# Exploring an antibody interface on an HPr protein

The target is an HPr family phosphocarrier protein from Pumilibacter, and the binder is an antibody Fv. Nothing here has been tested at the bench: all structures and effects on binding are computed.

Target sequence: MVFKETAVGRVFTHTDAQQIVGRCMRYDSEITFEMGTKKINGKSLMGVISMALKSDDVVTVIAKGDDQEDALAAAVKMLSAKHPE

Starting antibody: VH: EVQLLESGGGVVQPGGSLRLSCAASGFDFSRSAMNWVRQAPGRGLEWVSAIDGSEGTTYYADSVKGRFTISRDNSKNTLYLQMNSLRAEDTAVYYCAKDEYLSTPRGRIEKIVYWGQGTLVTVSS VL: DIVMTQSPLSLPVTPGEPASISCRSSQSLLMTIGYNALDWYLQKPGQSPQLLIYLVSYRFSGVPDRFSGSGSGTDFTLKISRVEAEDVGVYYCMQDLTEPPTFGQGTRLEIK

Structure prediction before any mutation:
């Protein structure tokens, strides 16, 4: 598996959580977001909403699977973006 | 075998422009995170810019933001650094560098591992 | 930006003797996964930098076991148990916990 720590770029709305979950769902890899003691499935909408992500929160992204490097890069980009795509 | 070869360095006046190239071979260039790191004569290392492999996200040191642009051409296996509005403090050897995934007990993490030979940029009136 | 401070800046050593280089960061380098984001590079005379140690204590492939790293949080140490002539060069610590990655100012190791 592969991992990277990143700072969250903005306050995540419900729509933002839907977008990141939708992007994570495109990958076969398992994707985990770790923040403090929380370990959240990046493909779980209710999980990501429960994180209440906001600017400068620190998250470790962990990906495991055949496409894990691509999954990691996509999740980090979505979490760290200053603006919605 | 990973190979990185920088070119495009030279002497330029303040306010001028220069484009550096880094020819890459021996790895899947399109999937690799790439960096520019510079070293002023007789001084230490300073990270300048990076571009990730999959998403193409670009990153810049504050000292170069708005003046330098990192890019890549995957069809030519070439990394670029477009340097505009050059200043005397930009005088340095510029290294092209490649990230590699390195093993830990808990997984793999990207670290800068492979470096080119560098190309000298001199900004002088 | 995280400031990285090395000491000493110049380190003359007799071959066969130990060497120790200190690196201090302006803030903790501890990741939530439990590693510290601190790497060591060596630049031998006339060469490009090369990775020695990543995440404080993991030796990169081909690096001799006389090199070891330790530390956590803000204080880190690189040790060479018995310096050899090929170890001459400038040693840099580097953090990549946060953007931008930053280097220490370097420690020049020389044979006296």
């Amino acid at each position: 598996m592969v991992f990277k720590e990143t700072a969250v770029g903005r306050v995540f709305t419900h729509t933002d959580a839907q977008q990141i979950v939708g992007r994570c769902m495109r990958y076969d890899s398992e994707i985990t977001f770790e923040m403090g003691t929380k370990k959240i499935n990046g493909k779980s909408l209710m999980g990501v909403i429960s994180m209440a992500l906001k600017s400068d929160d620190v998250v470790t992204v962990i990906a495991k699977g055949d496409d894990q490097e691509d999954a990691l890069a996509a999740a980090v980009k979505m979490l760290s973006a200053k603006h919605p795509e | 075998e990973v190979q990185l070869l920088e070119s495009g360095g030279g002497v330029v006046q303040p306010g001028g422009s220069l484009r550096l190239s880094c020819a890459a071979s021996g790895f899947d260039f399109s999937r690799s995170a790439m960096n520019w790191v510079r070293q002023a004569p007789g001084r230490g290392l300073e990270w300048v810019s990076a571009i990730d492999g999959s998403e193409g996200t670009t990153y810049y040191a504050d000292s170069v933001k708005g003046r330098f642009t990192i890019s890549r051409d995957n069809s030519k296996n070439t990394l670029y650094l477009q340097m505009n509005s050059l200043r005397a403090e930009d005088t340095a050897v510029y290294y092209c560098a490649k990230d590699e995934y390195l093993s830990t007990p808990r997984g793999r993490i990207e670290k800068i591992v492979y470096w080119g030979q560098g190309t000298l940029v001199t900004v002088s009136s | 930006d995280i400031v990285m401070t090395q000491s000493p800046l110049s380190l003359p050593v007799t071959p066969g003797e130990p060497a120790s280089i200190s690196c201090r960061s302006s803030q903790s380098l501890l990741m939530t996964i439990g590693y510290n984001a601190l790497d060591w590079y060596l630049q031998k005379p006339g060469q490009s930098p090369q990775l020695l140690i990543y995440l404080v204590s993991y030796r990169f492939s081909g690096v001799p076991d006389r090199f070891s790293g330790s530390g956590s949080g803000t204080d880190f140490t690189l040790k060479i148990s018995r310096v050899e002539a090929e170890d001459v060069g400038v040693y840099y610590c580097m953090q990549d916990l946060t953007e931008p990655p930053t280097f220490g100012q370097g420690t020049r190791l020389e044979i006296k």

The site spans the target's first strand (Val2, Phe3, Glu5), the neighbouring sheet around Thr60, and a helical face bearing Arg23, Glu69, Asp70 and Lys77. Antibody residues are prefixed H: (heavy) or L: (light) and numbered sequentially along each chain; target residues have no prefix. Each variant is compared with the parent sequence, the best design up to that point.

## The loops around Val2 and Phe3

Does binding get worse or better with L:Ile33Asp?

Prediction: Worse, most likely. This CDR-L1 isoleucine rests against Phe3 and Thr60, whereas aspartate finds no stable partner. H:Arg106 picks up contact with Phe3, but a negative charge probably sits poorly beside that ring and the acidic Glu34.

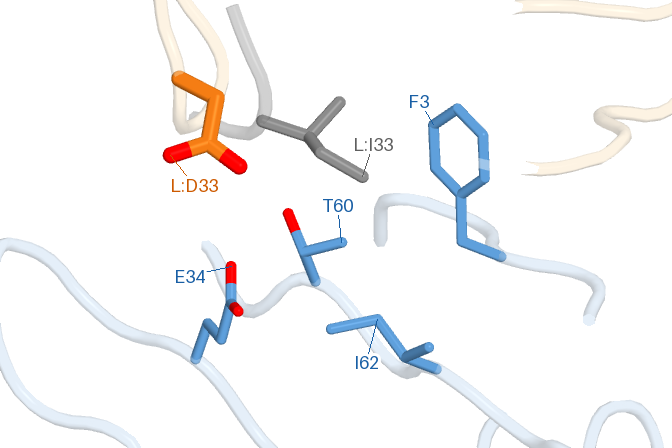
L:Ile33Asp beside Phe3, Glu34, Thr60 and Ile62, with the old side chain gray, the new one orange and target residues blue. Throughout, dashed lines are the polar contacts of just the one model drawn; a bond that most other predictions lack is treated as absent in the text.

Should H:Tyr101Val be considered a gain-of-binding variant?

Prediction: No, it is expected to lose a great deal of binding. The CDR-H3 tyrosine lies against Val2 and Glu69, a span valine is probably too short to cover. The variant has no reliably modelled complex.

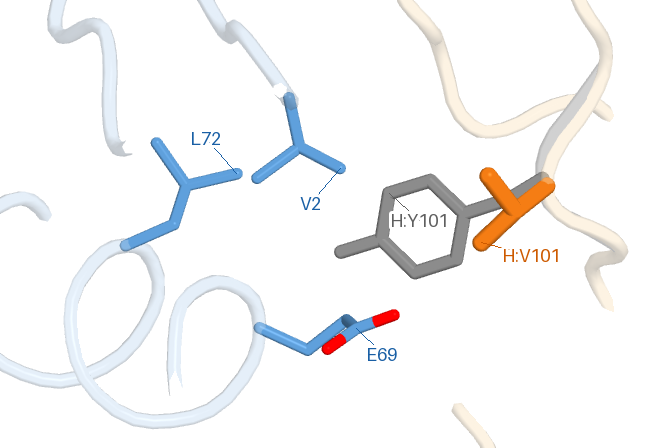
H:Tyr101Val overlaid on the parent's pose, near Val2, Glu69 and Leu72.

How would binding shift if the antibody took on H:Gly107Tyr?

Prediction: It would likely weaken sharply. Glycine here in CDR-H3 only grazes Met1 and Phe3, and with tyrosine the antibody's placement becomes uncertain. The loop may need glycine's small size or backbone freedom.

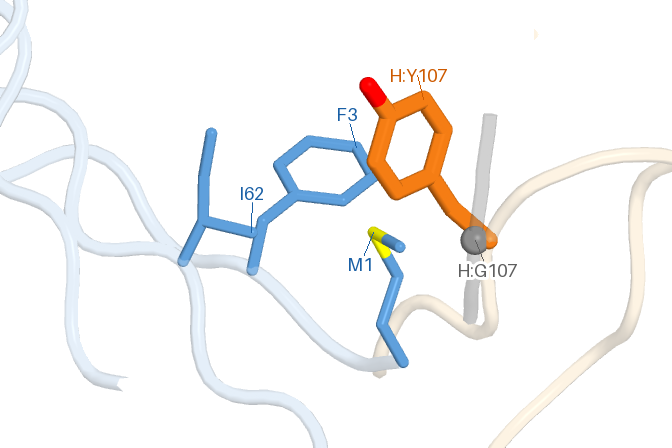
H:Gly107Tyr with Met1, Phe3 and Ile62.

Is binding worse or better with H:Thr104Ile/H:Gly107Phe?

Prediction: Probably worse. Both CDR-H3 positions go from glancing contact to real packing, isoleucine on Phe3 and phenylalanine on Met1 and Phe3. However, H:Arg108 loses its Val2 contact and its backbone hydrogen bond to Phe3, and L:Tyr35 leaves Phe3. Together, the larger side chains seem to displace more useful interactions.

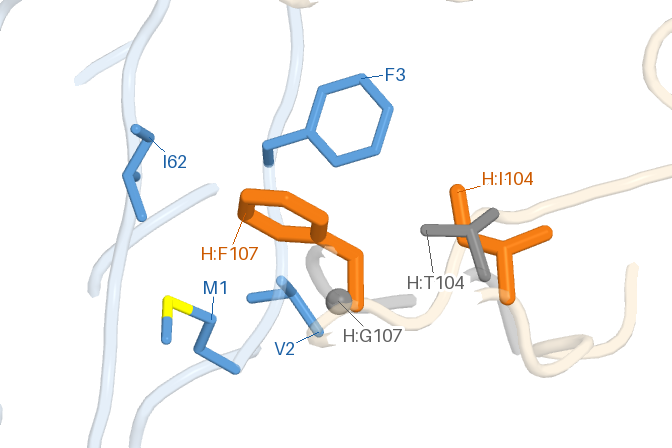
H:Thr104Ile/H:Gly107Phe with Met1, Val2, Phe3 and Ile62.

Does H:Tyr101Ile count as a gain-of-binding variant?

Prediction: No, the predicted loss is large. Isoleucine is longer than valine, yet it too yields no dependable pose. Hydrophobicity alone apparently cannot replace tyrosine's broad ring against Val2 and Glu69.

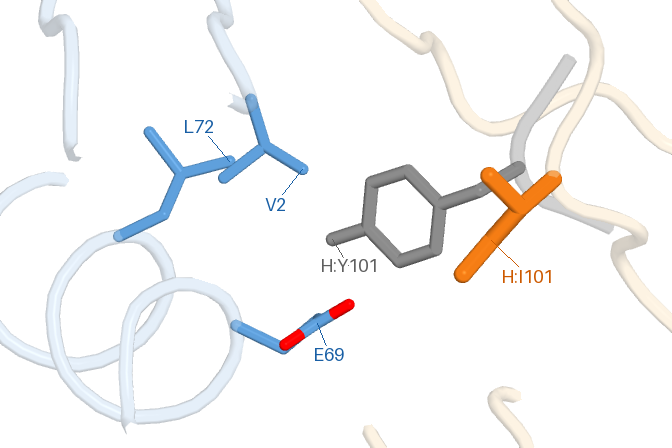
H:Tyr101Ile near Val2, Glu69 and Leu72.

What would H:Arg108Thr/H:Ile109Val do to binding?

Prediction: It would likely weaken it greatly. In the parent, H:Arg108 forms backbone hydrogen bonds with Met1 and Phe3, contacts Val2 and makes a salt bridge to Glu69, while H:Ile109 leans on Phe3. The variant cannot be placed with confidence. Losing the charge and shortening both CDR-H3 side chains could each contribute.

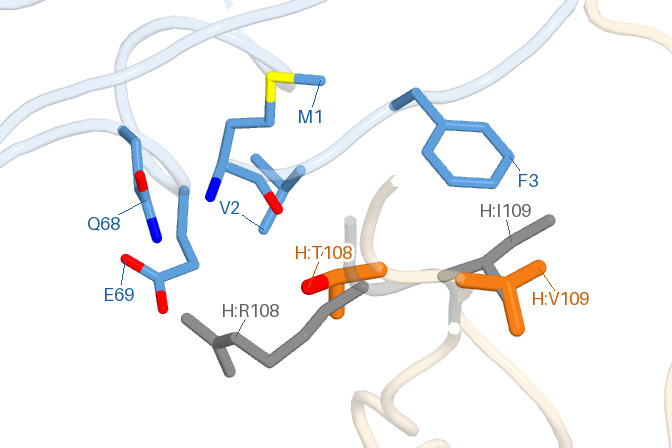
H:Arg108Thr/H:Ile109Val overlaid on the parent's pose, with Met1, Val2, Phe3 and Glu69.

Does binding get worse or better with H:Arg106Trp?

Prediction: Worse, most likely. This CDR-H3 arginine only brushes Met1 and Phe3, while tryptophan settles against Phe3 and Ile62. The added packing does not explain the decline, though removing a positive charge near Glu34 might.

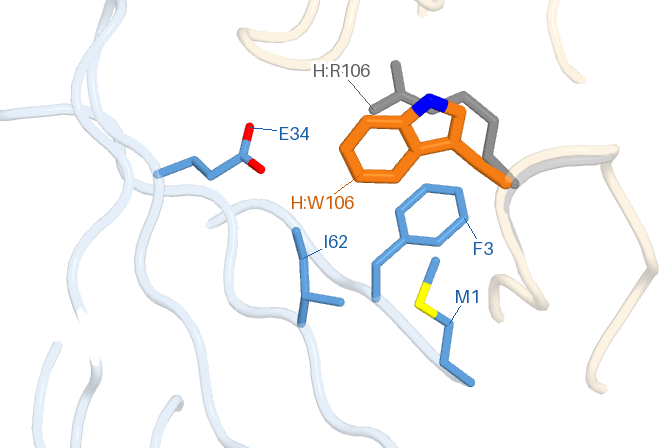
H:Arg106Trp with Met1, Phe3, Glu34 and Ile62.

## CDR-L1 and CDR-H3 along the sheet

Should L:Tyr35Phe be considered a gain-of-binding variant?

Prediction: No, the modelled effect is about neutral. Either ring at this CDR-L1 position packs against Phe3, suggesting that the hydroxyl adds little. The parent keeps its tyrosine.

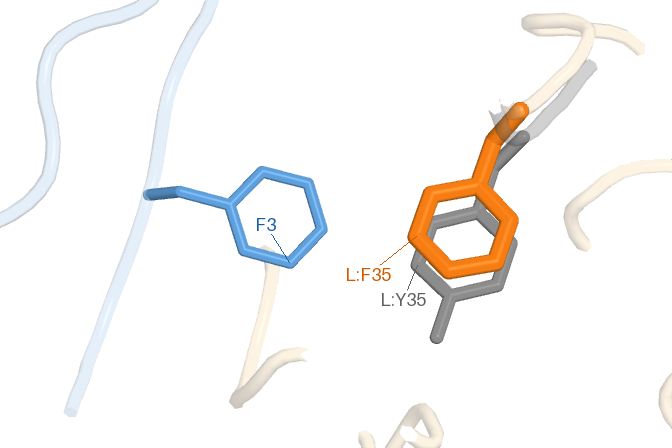
L:Tyr35Phe beside Phe3.

How would binding shift with L:Thr32Tyr?

Prediction: It would likely weaken. The CDR-L1 threonine hydrogen-bonds to Glu5 and Thr60, and has a backbone hydrogen bond to Glu5 too. Tyrosine keeps only the backbone bond and lies across Glu34, Met35, Gly36 and Val58. That wider contact seems a poor trade for the polar ones.

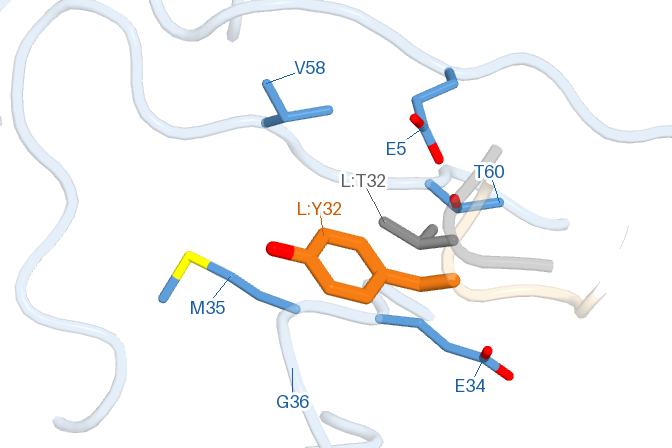
L:Thr32Tyr with Glu5, Glu34, Met35, Gly36, Val58 and Thr60.

Is binding worse or better with H:Thr104Ile/H:Arg106Asp?

Prediction: Probably much worse. Both original residues only skim the target near Phe3, yet replacing them leaves no trustworthy pose. Reversing a charge near Glu34 is a plausible cause, but the isoleucine's share cannot be separated out.

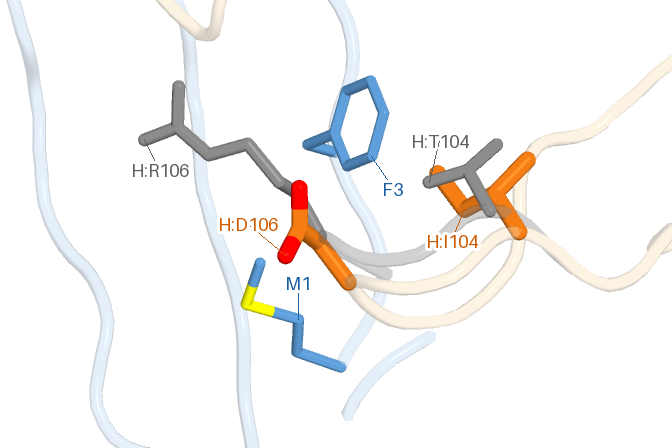
H:Thr104Ile/H:Arg106Asp near Met1 and Phe3.

Is H:Gly107Asn/L:Met31Leu a gain-of-binding variant?

Prediction: No, it is expected to lose binding heavily. The glycine beside Met1 and Phe3 acquires a polar side chain, and the CDR-L1 methionine lying against Phe3 and Glu5 becomes branched. No convincing complex emerges. This fits the earlier glycine replacements, although leucine may also matter.

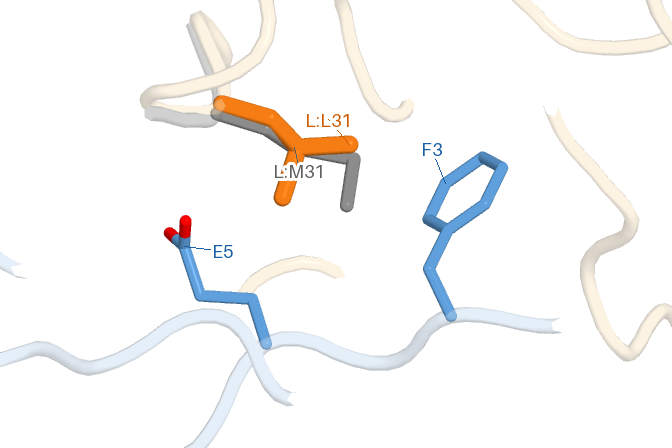
L:Met31Leu overlaid on the parent's pose, beside Phe3 and Glu5.

## Asp70, Glu5 and the surroundings of Phe3

How would binding respond to H:Ser54Thr/L:Leu97Thr?

Prediction: It would likely weaken. In CDR-H2, serine's hydrogen bond to Asp70 gives way to simple packing. In CDR-L3, leucine rests on Glu5, which the shorter threonine hardly reaches. Either loss could be responsible.

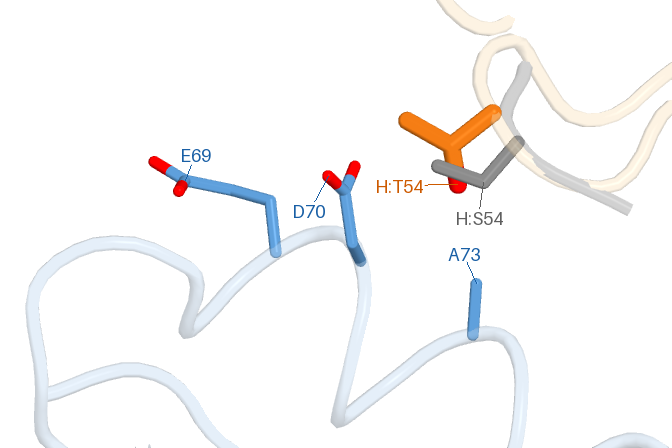
H:Ser54Thr near Glu69, Asp70 and Ala73.

Does binding get worse or better with H:Thr104Val/L:Leu97Lys?

Prediction: Better, most likely. Valine swaps threonine's hydroxyl for a methyl and turns a faint touch on Phe3 into packing. Lysine replaces leucine's contact with Glu5 by a salt bridge. L:Met31 slips off Phe3, but both new residues suit their partners chemically, and either may drive the gain. Both enter the parent sequence.

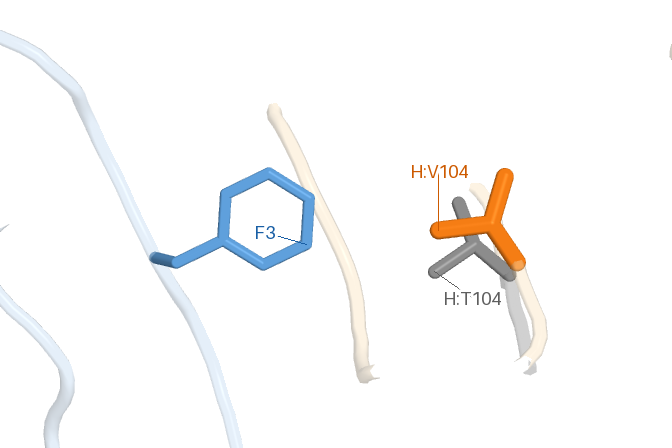
H:Thr104Val beside Phe3.

Should L:Ile33Ala be considered a gain-of-binding variant?

Prediction: Yes, it is expected to gain binding. In the current parent, isoleucine contacts Phe3, Thr60 and Ile62; alanine keeps only Phe3. The contacts alone do not explain the gain, though a smaller residue may ease crowding. It also suggests that aspartate's problem here was its charge rather than lost bulk. Alanine is carried forward.

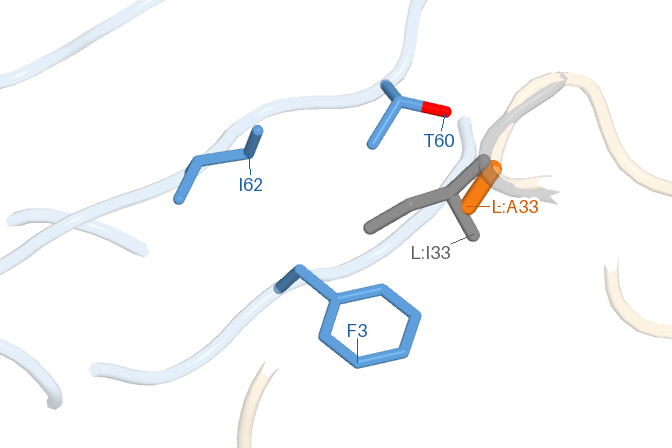
L:Ile33Ala with Phe3, Thr60 and Ile62.

How would binding shift if the antibody took on L:Thr32Gln?

Prediction: It would probably strengthen. Glutamine keeps the backbone bond to Glu5 and the hydrogen bond to Thr60, while giving up threonine's other bond to Glu5. It also hydrogen-bonds to the backbone of Glu34 and Gly36 and rests against Met35, as L:Ala33 leaves Phe3. Unlike tyrosine, the flexible amide finds polar partners across this patch, which probably explains the difference. It joins the parent.

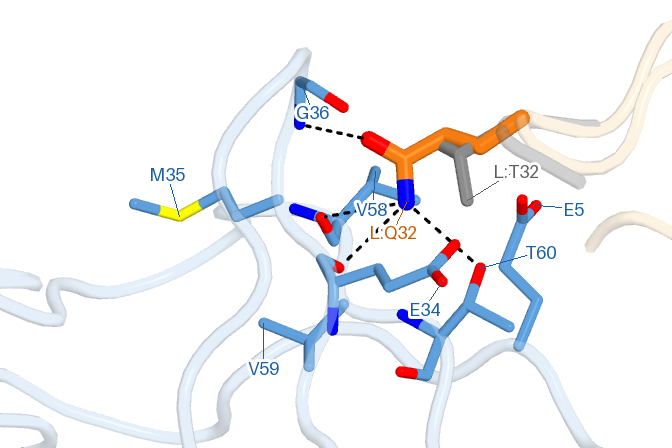
L:Thr32Gln with Glu5, Glu34, Met35, Gly36 and Thr60.

Is binding worse or better with H:Gly107Ala?

Prediction: Probably worse. The new methyl packs against Phe3, which glycine only grazed, and L:Ala33 regains contact there. But H:Val104 loses Phe3, H:Arg108 loses Val2, and H:Arg106 loses the salt bridge it makes to Glu34 in this parent. Even one methyl appears to unsettle the loop, so glycine stays.

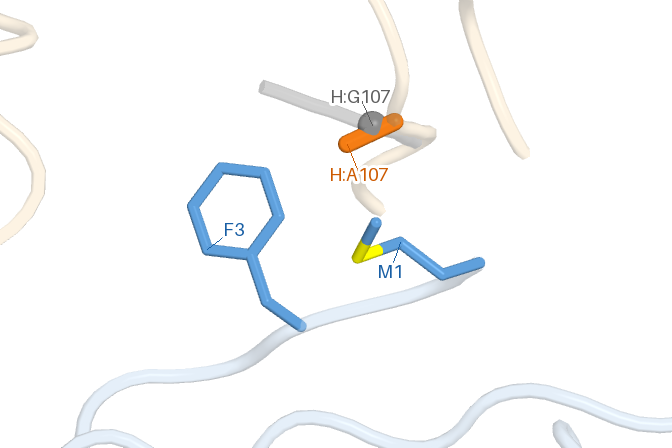
H:Gly107Ala beside Met1 and Phe3.

## The interface as a whole

The best design carries H:Thr104Val/L:Thr32Gln/L:Ile33Ala/L:Leu97Lys. It is predicted to bind far better than the starting antibody, with a confidently modelled interface.

Final antibody: VH: EVQLLESGGGVVQPGGSLRLSCAASGFDFSRSAMNWVRQAPGRGLEWVSAIDGSEGTTYYADSVKGRFTISRDNSKNTLYLQMNSLRAEDTAVYYCAKDEYLSVPRGRIEKIVYWGQGTLVTVSS VL: DIVMTQSPLSLPVTPGEPASISCRSSQSLLMQAGYNALDWYLQKPGQSPQLLIYLVSYRFSGVPDRFSGSGSGTDFTLKISRVEAEDVGVYYCMQDKTEPPTFGQGTRLEIK

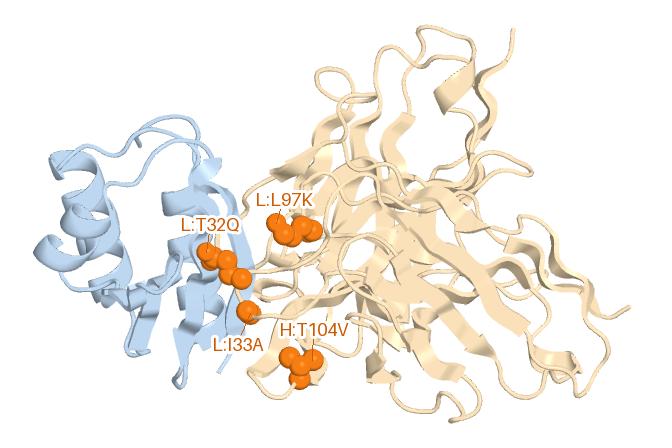
The final complex, with the target pale blue, the antibody pale orange and the side chains changed from the start as orange spheres.

On the first strand, the predictions favor an aromatic H:Tyr101 against Val2 and Glu69, and H:Arg108 pairing with the target's backbone and Glu69. Phe3 suits compact nonpolar neighbours, H:Val104 and H:Ile109, plus either tyrosine or phenylalanine at L:35. They also favor glycine at H:107, small, neutral alanine at L:33, and a glutamine at L:32 that can hydrogen-bond across the sheet.

Around this core, the best model matches charges: L:Lys97 with Glu5, H:Arg106 with Glu34, H:Arg31 with Glu69 and Asp70, and H:Glu55 with Arg23 and Lys77. The last two antibody residues were never varied, and the lysine was only tried in a pair.

The predictions argue against aspartate near Phe3 and Glu34, branched aliphatic residues at H:101, any of the side chains tried at H:107, and large rings that add packing at the expense of hydrogen bonds or charge pairs.